User: My target is a bacterial ChsH2 C-terminal OB-fold domain-containing protein, possibly just one domain of it, and my binder is a nanobody.

Target: MSRSAEENIIYEGRIRMPYTWAAGETSSYFLTQLRDHAKLWGTRCSACQMIFIPPRKNCPRCVTADTNWVELPSRGVLQTYTVINFSEPLLQPSEPPYIYGIVKLDGADTGLTHFLGEVDPEKLRTGMRMEAVFKKKEERCGRITDLLYFRPEGGSGL

Starting nanobody: QVQLVESGGGVVQPGRSLRLSCAASGSTFVILSMGWYRQAPGKQRELVASIGGLVIKTNYADSVKGRFTISRDNSKNTMYLQMNSLKPEDTAVYYCYALYYDYDYDGEVSFYDYWGQGTQVTVSS

A model of the two together, with the target as the first chain:
Amino acid sequence: MSRSAEENIIYEGRIRMPYTWAAGETSSYFLTQLRDHAKLWGTRCSACQMIFIPPRKNCPRCVTADTNWVELPSRGVLQTYTVINFSEPLLQPSEPPYIYGIVKLDGADTGLTHFLGEVDPEKLRTGMRMEAVFKKKEERCGRITDLLYFRPEGGSGL
Amino acid sequence: QVQLVESGGGVVQPGRSLRLSCAASGSTFVILSMGWYRQAPGKQRELVASIGGLVIKTNYADSVKGRFTISRDNSKNTMYLQMNSLKPEDTAVYYCYALYYDYDYDGEVSFYDYWGQGTQVTVSS
Repeated sequence: MSRSAEENIIYEGRIRMPYTWAAGETSSYFLTQLRDHAKLWGTRCSACQMIFIPPRKNCPRCVTADTNWVELPSRGVLQTYTVINFSEPLLQPSEPPYIYGIVKLDGADTGLTHFLGEVDPEKLRTGMRMEAVFKKKEERCGRITDLLYFRPEGGSGL
Repeated sequence: QVQLVESGGGVVQPGRSLRLSCAASGSTFVILSMGWYRQAPGKQRELVASIGGLVIKTNYADSVKGRFTISRDNSKNTMYLQMNSLKPEDTAVYYCYALYYDYDYDGEVSFYDYWGQGTQVTVSS
């Protein structure tokens, strides 16, 4: 589809992140904490003690075990990433790439998939320390994008 | 509703400069990239310059390298195109473009693009 000035085209591309948010009470608490406090919360299984983020009401390993909320640091380790060169054959033979990665927050047993930012793609390495960047409080609206991206700590990805 | 508002176009003599601005408003989505395209009469629209919203990278068409500079002021959600040493072949309607993304309820990423209405740049003696 062309994105020319002569056509009023809405383009919608989809990328499936490798996790699924649970609807309802659990996602509401997580997003409210993100919106109001810029905090990332996971859940700990009462049985196996694993800590999940995104949060889960029930432990996916123990099925019936309850979980309890745990605040996680907004820092972690880059486990893996994908550099995607977006192209639209009719409109942009060259556009800046975007990057998403899996960041394992300190204290979590699962990774959190999100976009990376403030980074030169050629400087990224797995194992880098990463930190979250959040929207300013007045711009946060209770969506996952209130977490803008993860960036290398101390500017190491520049 | 996202709005992209261009300003700064006009009529100038060859060798002069113009600065175009594009202010983005009306969205809770995150800007993935922004850019300037232009379309001269009888020609296809072409990319002039682009700048990453998250990734630190700029791209320029060969015809404008060294003369044009794209930049962003993230605090104002505004993109600029500084156009120096303008030539008659730079005459065109210049369009602001922005690519946004968001996550939906099921964790899928959706991309949305928006175009401004364009601003005319005319370089003639």

Where is the site?

Reply: It spans target strands bearing Tyr98, Phe115 and Leu148, the loops around Glu95 and Val119, and a helical patch at Ile144 and Thr145. Numbering is sequential along each chain, with no antibody scheme. Every structure and binding effect here is computed, not measured.

User: What happens with tryptophan in place of both the nanobody's Leu32, in CDR1, and Lys57, in CDR2?

Reply: The candidate is a poorer predicted binder, so the start remains the working design. Leu32 lies against target Tyr98, and Lys57 against target Pro96 and Pro97. With the tryptophans, no reliable pose emerges. Their bulk may crowd the interface, but neither can be blamed individually.

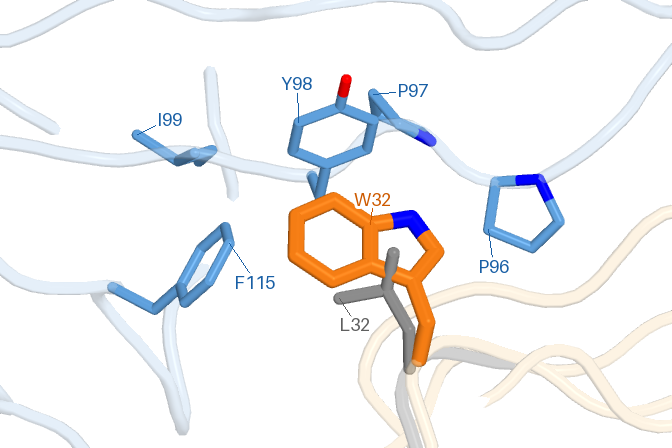
Tryptophan in place of Leu32, overlaid on the earlier pose near target Tyr98 and Phe115, with the old side chain gray, the new one orange and target residues blue. Throughout, dashed lines are the polar contacts of just the one model drawn; only those that persist from model to model count as bonds in the text.

User: And methionine in place of Ile51, in CDR2?

Reply: Predicted affinity is higher, and this becomes the working design. Either side chain only grazes target Pro96. Elsewhere, binder Leu32 gains contact with target Phe115, and binder Tyr97 touches and hydrogen-bonds to target Glu95. The benefit may be indirect, with the flexible methionine letting other residues settle.

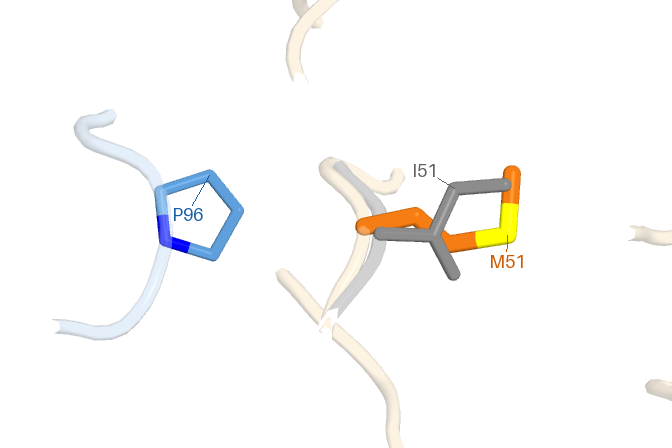
Methionine in place of Ile51, beside target Pro96.

User: What about isoleucine in place of Val30, in CDR1, with phenylalanine in place of Gly52, in CDR2?

Reply: This is expected to be a much weaker binder, and both are set aside. Val30 rests against target Thr145 and Leu148, while Gly52 skims target Pro96. The candidate has no dependable pose. A ring may not fit where glycine sits, though this pairing cannot separate the substitutions.

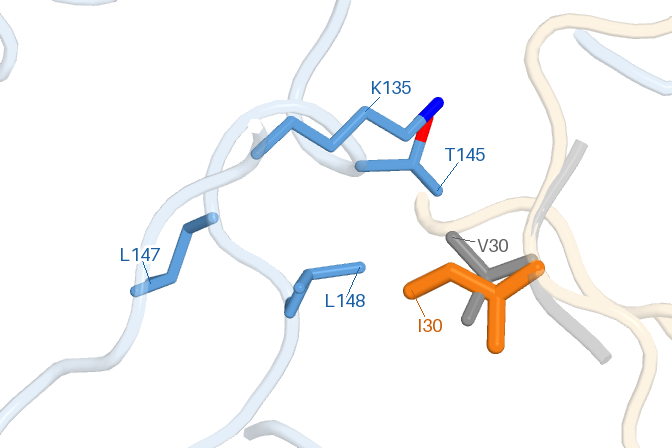
Isoleucine in place of Val30, near target Thr145 and Leu148.

User: Asparagine in place of Ser50, in CDR2, and glutamine in place of Tyr103, in CDR3?

Reply: The candidate ranks about level, so the working design stays. Asn50 meets target Pro96 more fully than serine does. Tyr103 touches target Met17, Tyr19, His114, Ile144 and Thr145, and hydrogen-bonds to His114 and, through its backbone, Arg143. Glutamine keeps only the Ile144 contact. Gains may offset losses, or those tyrosine contacts may be dispensable.

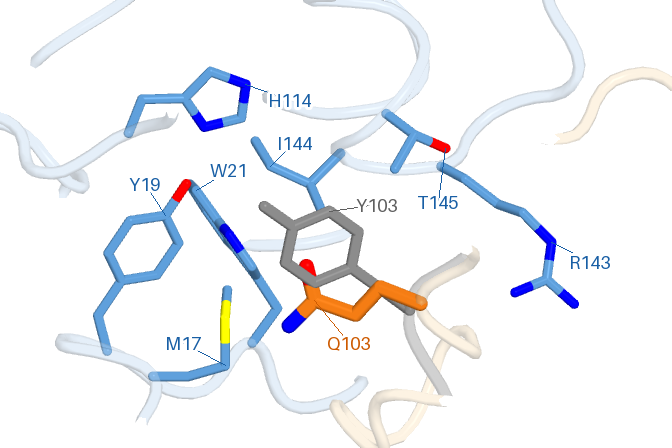
Glutamine in place of Tyr103, near target Met17, His114 and Ile144.

User: How does glutamine in place of Ile56, in CDR2, fare?

Reply: The predicted effect is strongly negative, and isoleucine stays. Ile56 nestles against target Glu118, Val119 and Leu158, and its backbone hydrogen-bonds to that of Val119. Glutamine leaves the pose uncertain. A polar amide plausibly suits this partly greasy spot poorly.

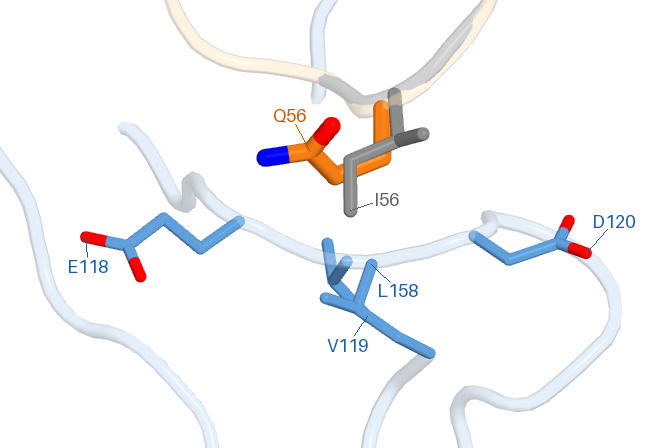
Glutamine in place of Ile56, near target Glu118, Val119 and Leu158.

User: Leucine in place of Tyr97, at the base of CDR3?

Reply: That ranks far lower and is dropped. Tyr97 lies against target Glu95 and hydrogen-bonds to it, whereas the leucine candidate cannot be placed with confidence. Leucine offers a carboxylate no hydrogen-bond donor, and losing the ring may matter too.

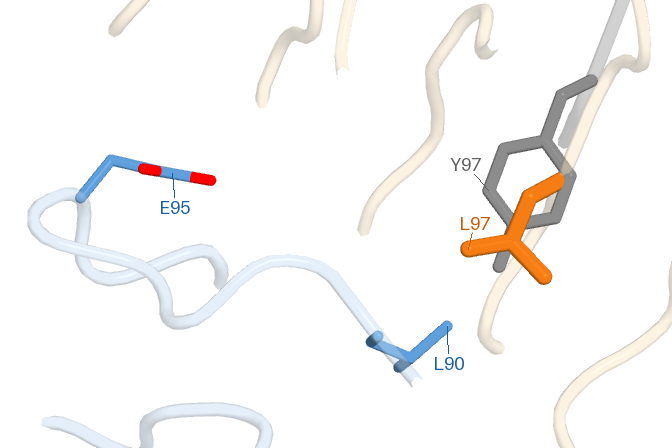
Leucine in place of Tyr97, near target Leu90 and Glu95.

User: What of aspartate in place of Thr28, in CDR1, plus asparagine in place of Ser110, in CDR3?

Reply: Predicted affinity is much lower, so neither is kept. The Thr28 backbone hydrogen-bonds to target Lys135, and Ser110 has no lasting target contact. No trustworthy pose results. The contacts do not explain the loss or show which substitution causes it.

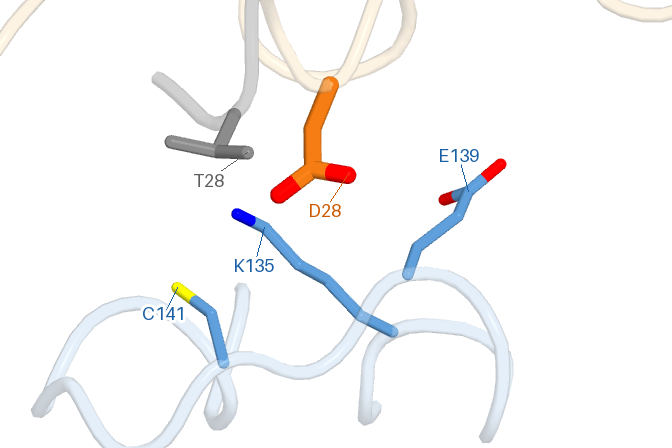
Aspartate in place of Thr28, overlaid on the earlier pose near target Lys135 and Glu139.

User: And methionine in place of Ile56?

Reply: It is a far poorer predicted binder, and the working design is unchanged. Isoleucine's fit against target Glu118, Val119 and Leu158 again gives way to an uncertain pose. Methionine is hydrophobic, so polarity alone cannot explain both results here. The position probably needs isoleucine's compact, branched shape, which also favors an extended backbone for pairing with target Val119.

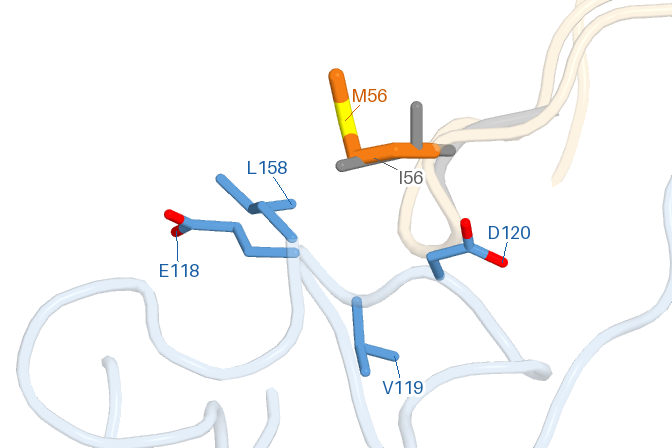
Methionine in place of Ile56, near target Glu118, Val119 and Leu158.

User: Aspartate in place of Tyr105, in CDR3?

Reply: The predicted effect is positive, and Asp105 joins the working design. Neither residue touches the target consistently, and binder Tyr101 even loses its hydrogen bond to the target Leu148 backbone. The contacts do not account for the gain, though aspartate may suit an exposed loop better.

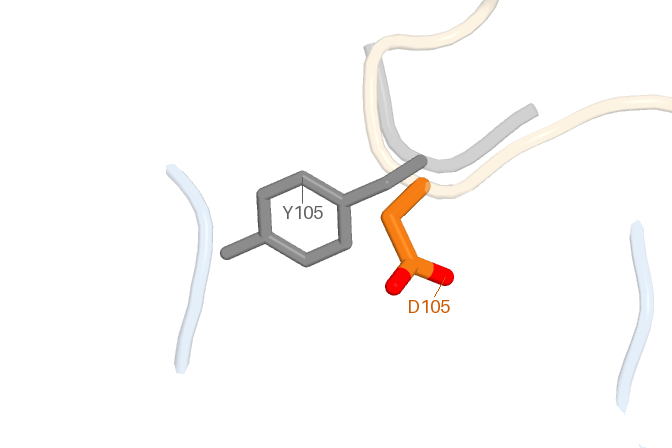
Aspartate in place of Tyr105, with no target residue close enough to draw.

User: What does lysine in place of Leu54, in CDR2, do?

Reply: The candidate ranks much lower, so leucine remains. Leu54 sits against target Phe115 and Tyr149, with a backbone-to-backbone hydrogen bond to target Glu118. With lysine there is no convincing pose. Burying a charge against those aromatic rings is probably costly.

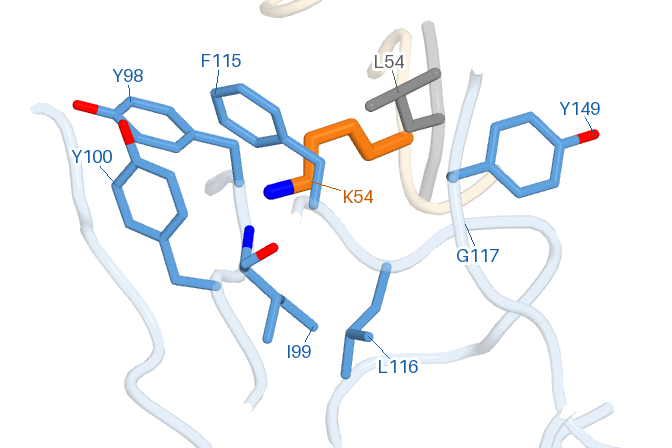
Lysine in place of Leu54, overlaid on the earlier pose near target Phe115 and Tyr149.

User: Suppose isoleucine in place of Val30 comes with lysine in place of Asp113, in CDR3?

Reply: This is expected to be a stronger binder, and both carry forward. Ile30 keeps valine's contacts with target Thr145 and Leu148. Asp113 only brushes target Arg3, whereas Lys113 forms a salt bridge with target Glu95. That charge pairing is a plausible cause, although it is not isolated. Since Ile30 is tolerated here, Phe52 looks the likelier culprit in the earlier pairing.

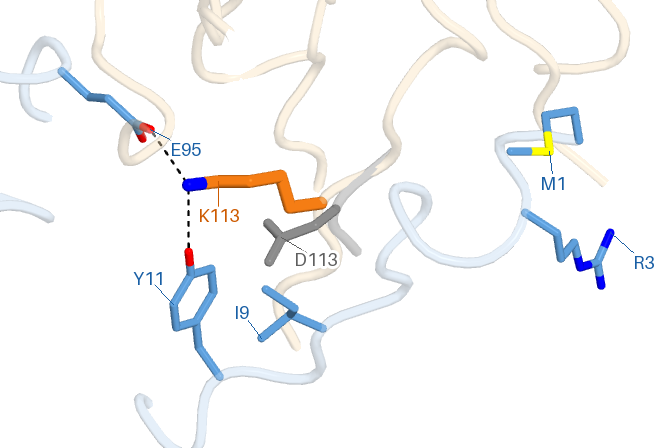
Lysine in place of Asp113, near target Arg3 and Glu95.

User: Glutamine in place of Ser33, in CDR1?

Reply: Predicted affinity is essentially unchanged, and serine stays. Both touch target Pro96, and the longer glutamine also hydrogen-bonds to its backbone. Meanwhile, binder Leu99 trades target Phe86 for Tyr98, and binder Asp104 gains a salt bridge with target Arg14. The new polar bonds may only repay the cost of shedding water.

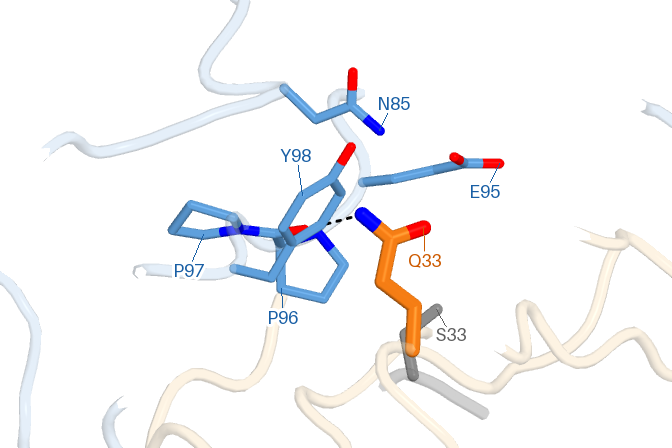
Glutamine in place of Ser33, near target Glu95 and Pro96.

User: How about glycine in place of Phe29, in CDR1?

Reply: It ranks higher and becomes the working design. Phe29 has no persistent target contact, and Gly29 only skims target Lys135 and Thr145, but the pose shifts. Binder Ile30 now reaches target Phe115, Leu99 meets target Tyr98, and Tyr103 hydrogen-bonds to the target Ile144 backbone instead of Arg143. Salt bridges from binder Asp102 and Glu108 to target Arg143 and Arg16, respectively, disappear. Glycine's flexibility may allow hydrophobic contacts that outweigh them.

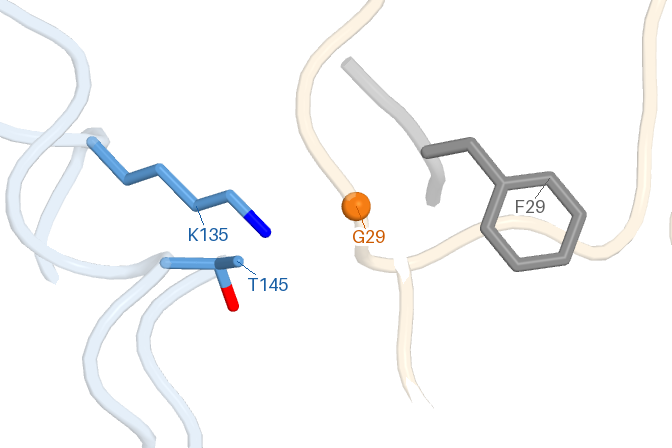
Glycine in place of Phe29, near target Lys135 and Thr145.

User: Tryptophan in place of Tyr103?

Reply: The predicted effect is negative, so tyrosine stays. Tyr103 lies along target Arg143, Ile144 and Thr145, hydrogen-bonding to the Ile144 backbone. Tryptophan retains only the Arg143 contact, though binder Glu108 regains its bridge to target Arg16. Given that the smaller glutamine was tolerated in an earlier pairing, the larger ring may simply fit badly.

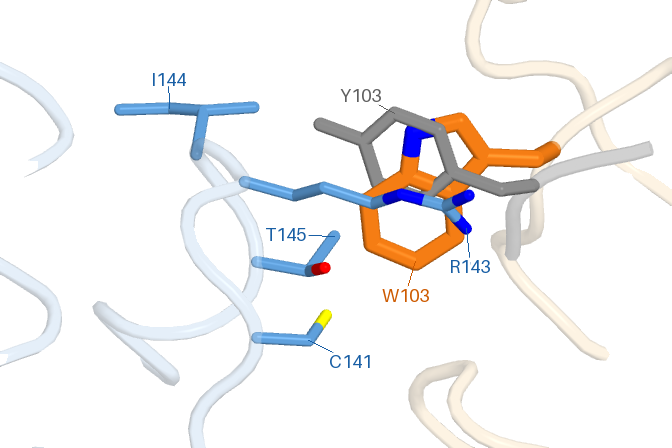
Tryptophan in place of Tyr103, near target Arg143, Ile144 and Thr145.

User: And tryptophan in place of Tyr103 together with asparagine in place of Asp104?

Reply: That is a poorer predicted binder than the working design, and neither is adopted. Trp103 touches target Arg143 and Thr145 but again lacks the contact and hydrogen bond with Ile144. Neither residue at binder position 104 holds a target contact, so removing that charge apparently fails to compensate for tryptophan.

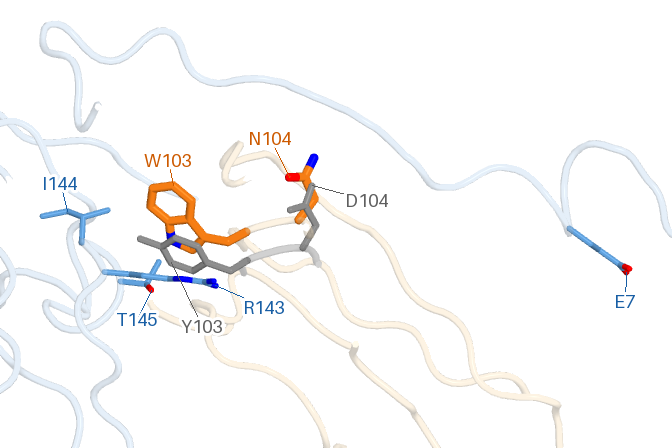
Tryptophan in place of Tyr103 and asparagine in place of Asp104, with target Arg143, Ile144 and Thr145.

User: Serine in place of Asp106, in CDR3?

Reply: It ranks about the same, leaving the working design as it is. Neither side chain engages the target steadily, which suggests the charge matters little here.

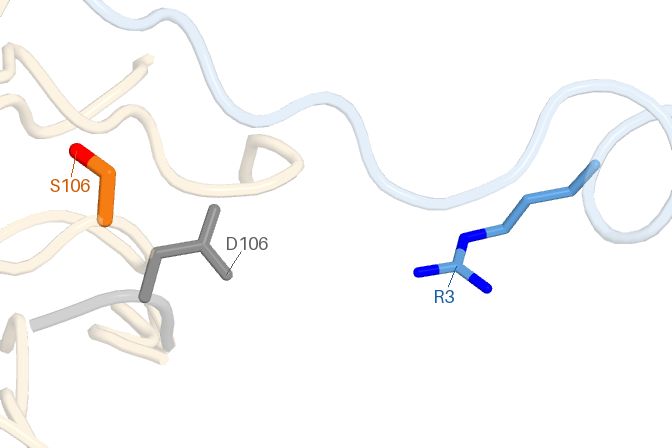
Serine in place of Asp106, shown with target Arg3.

User: Which design is best overall?

Reply: The one carrying Gly29, Ile30, Met51, Asp105 and Lys113. Its predicted affinity is far higher than the start's, and its interface is modelled with confidence.

Final nanobody: QVQLVESGGGVVQPGRSLRLSCAASGSTGIILSMGWYRQAPGKQRELVASMGGLVIKTNYADSVKGRFTISRDNSKNTMYLQMNSLKPEDTAVYYCYALYYDYDDDGEVSFYKYWGQGTQVTVSS

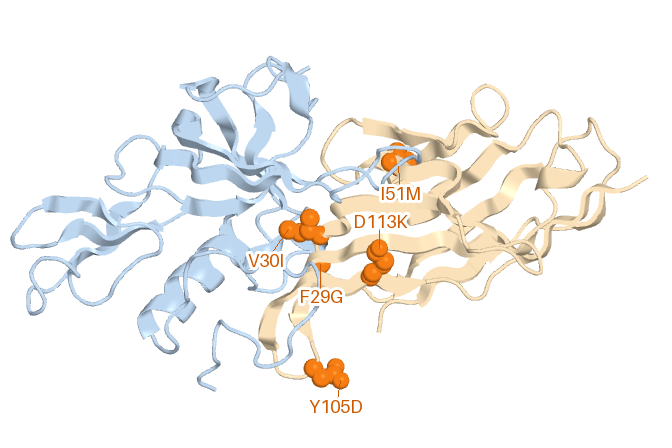
The final complex, with the target pale blue, the binder pale orange and side chains that differ from the start as orange spheres.

User: So what does this target want from a binder?

Reply: The predictions favor hydrophobic side chains of the right shape in CDR2: leucine at binder position 54 against target Phe115 and Tyr149, and isoleucine at 56, with both backbones pairing along target Glu118 and Val119. Binder Ile30, Leu32, Leu99, Tyr101 and Phe111 cover the patch around target Tyr98, Phe115 and Leu148.

Target Glu95 is best met by hydrogen-bond donors and positive charge: binder Tyr37 donates, Lys113 forms a salt bridge, and Tyr97 lies alongside. Tyrosine at binder position 103 suits target Ile144. Gly29, Met51 and Asp105 appear to help with little direct contact.

The predictions disfavor lysine at binder position 54, glutamine or methionine at 56, leucine at 97, tryptophan at 103 and probably phenylalanine at 52. Trp32 with Trp57, and Asp28 with Asn110, are disfavored as pairs, with their individual effects unknown.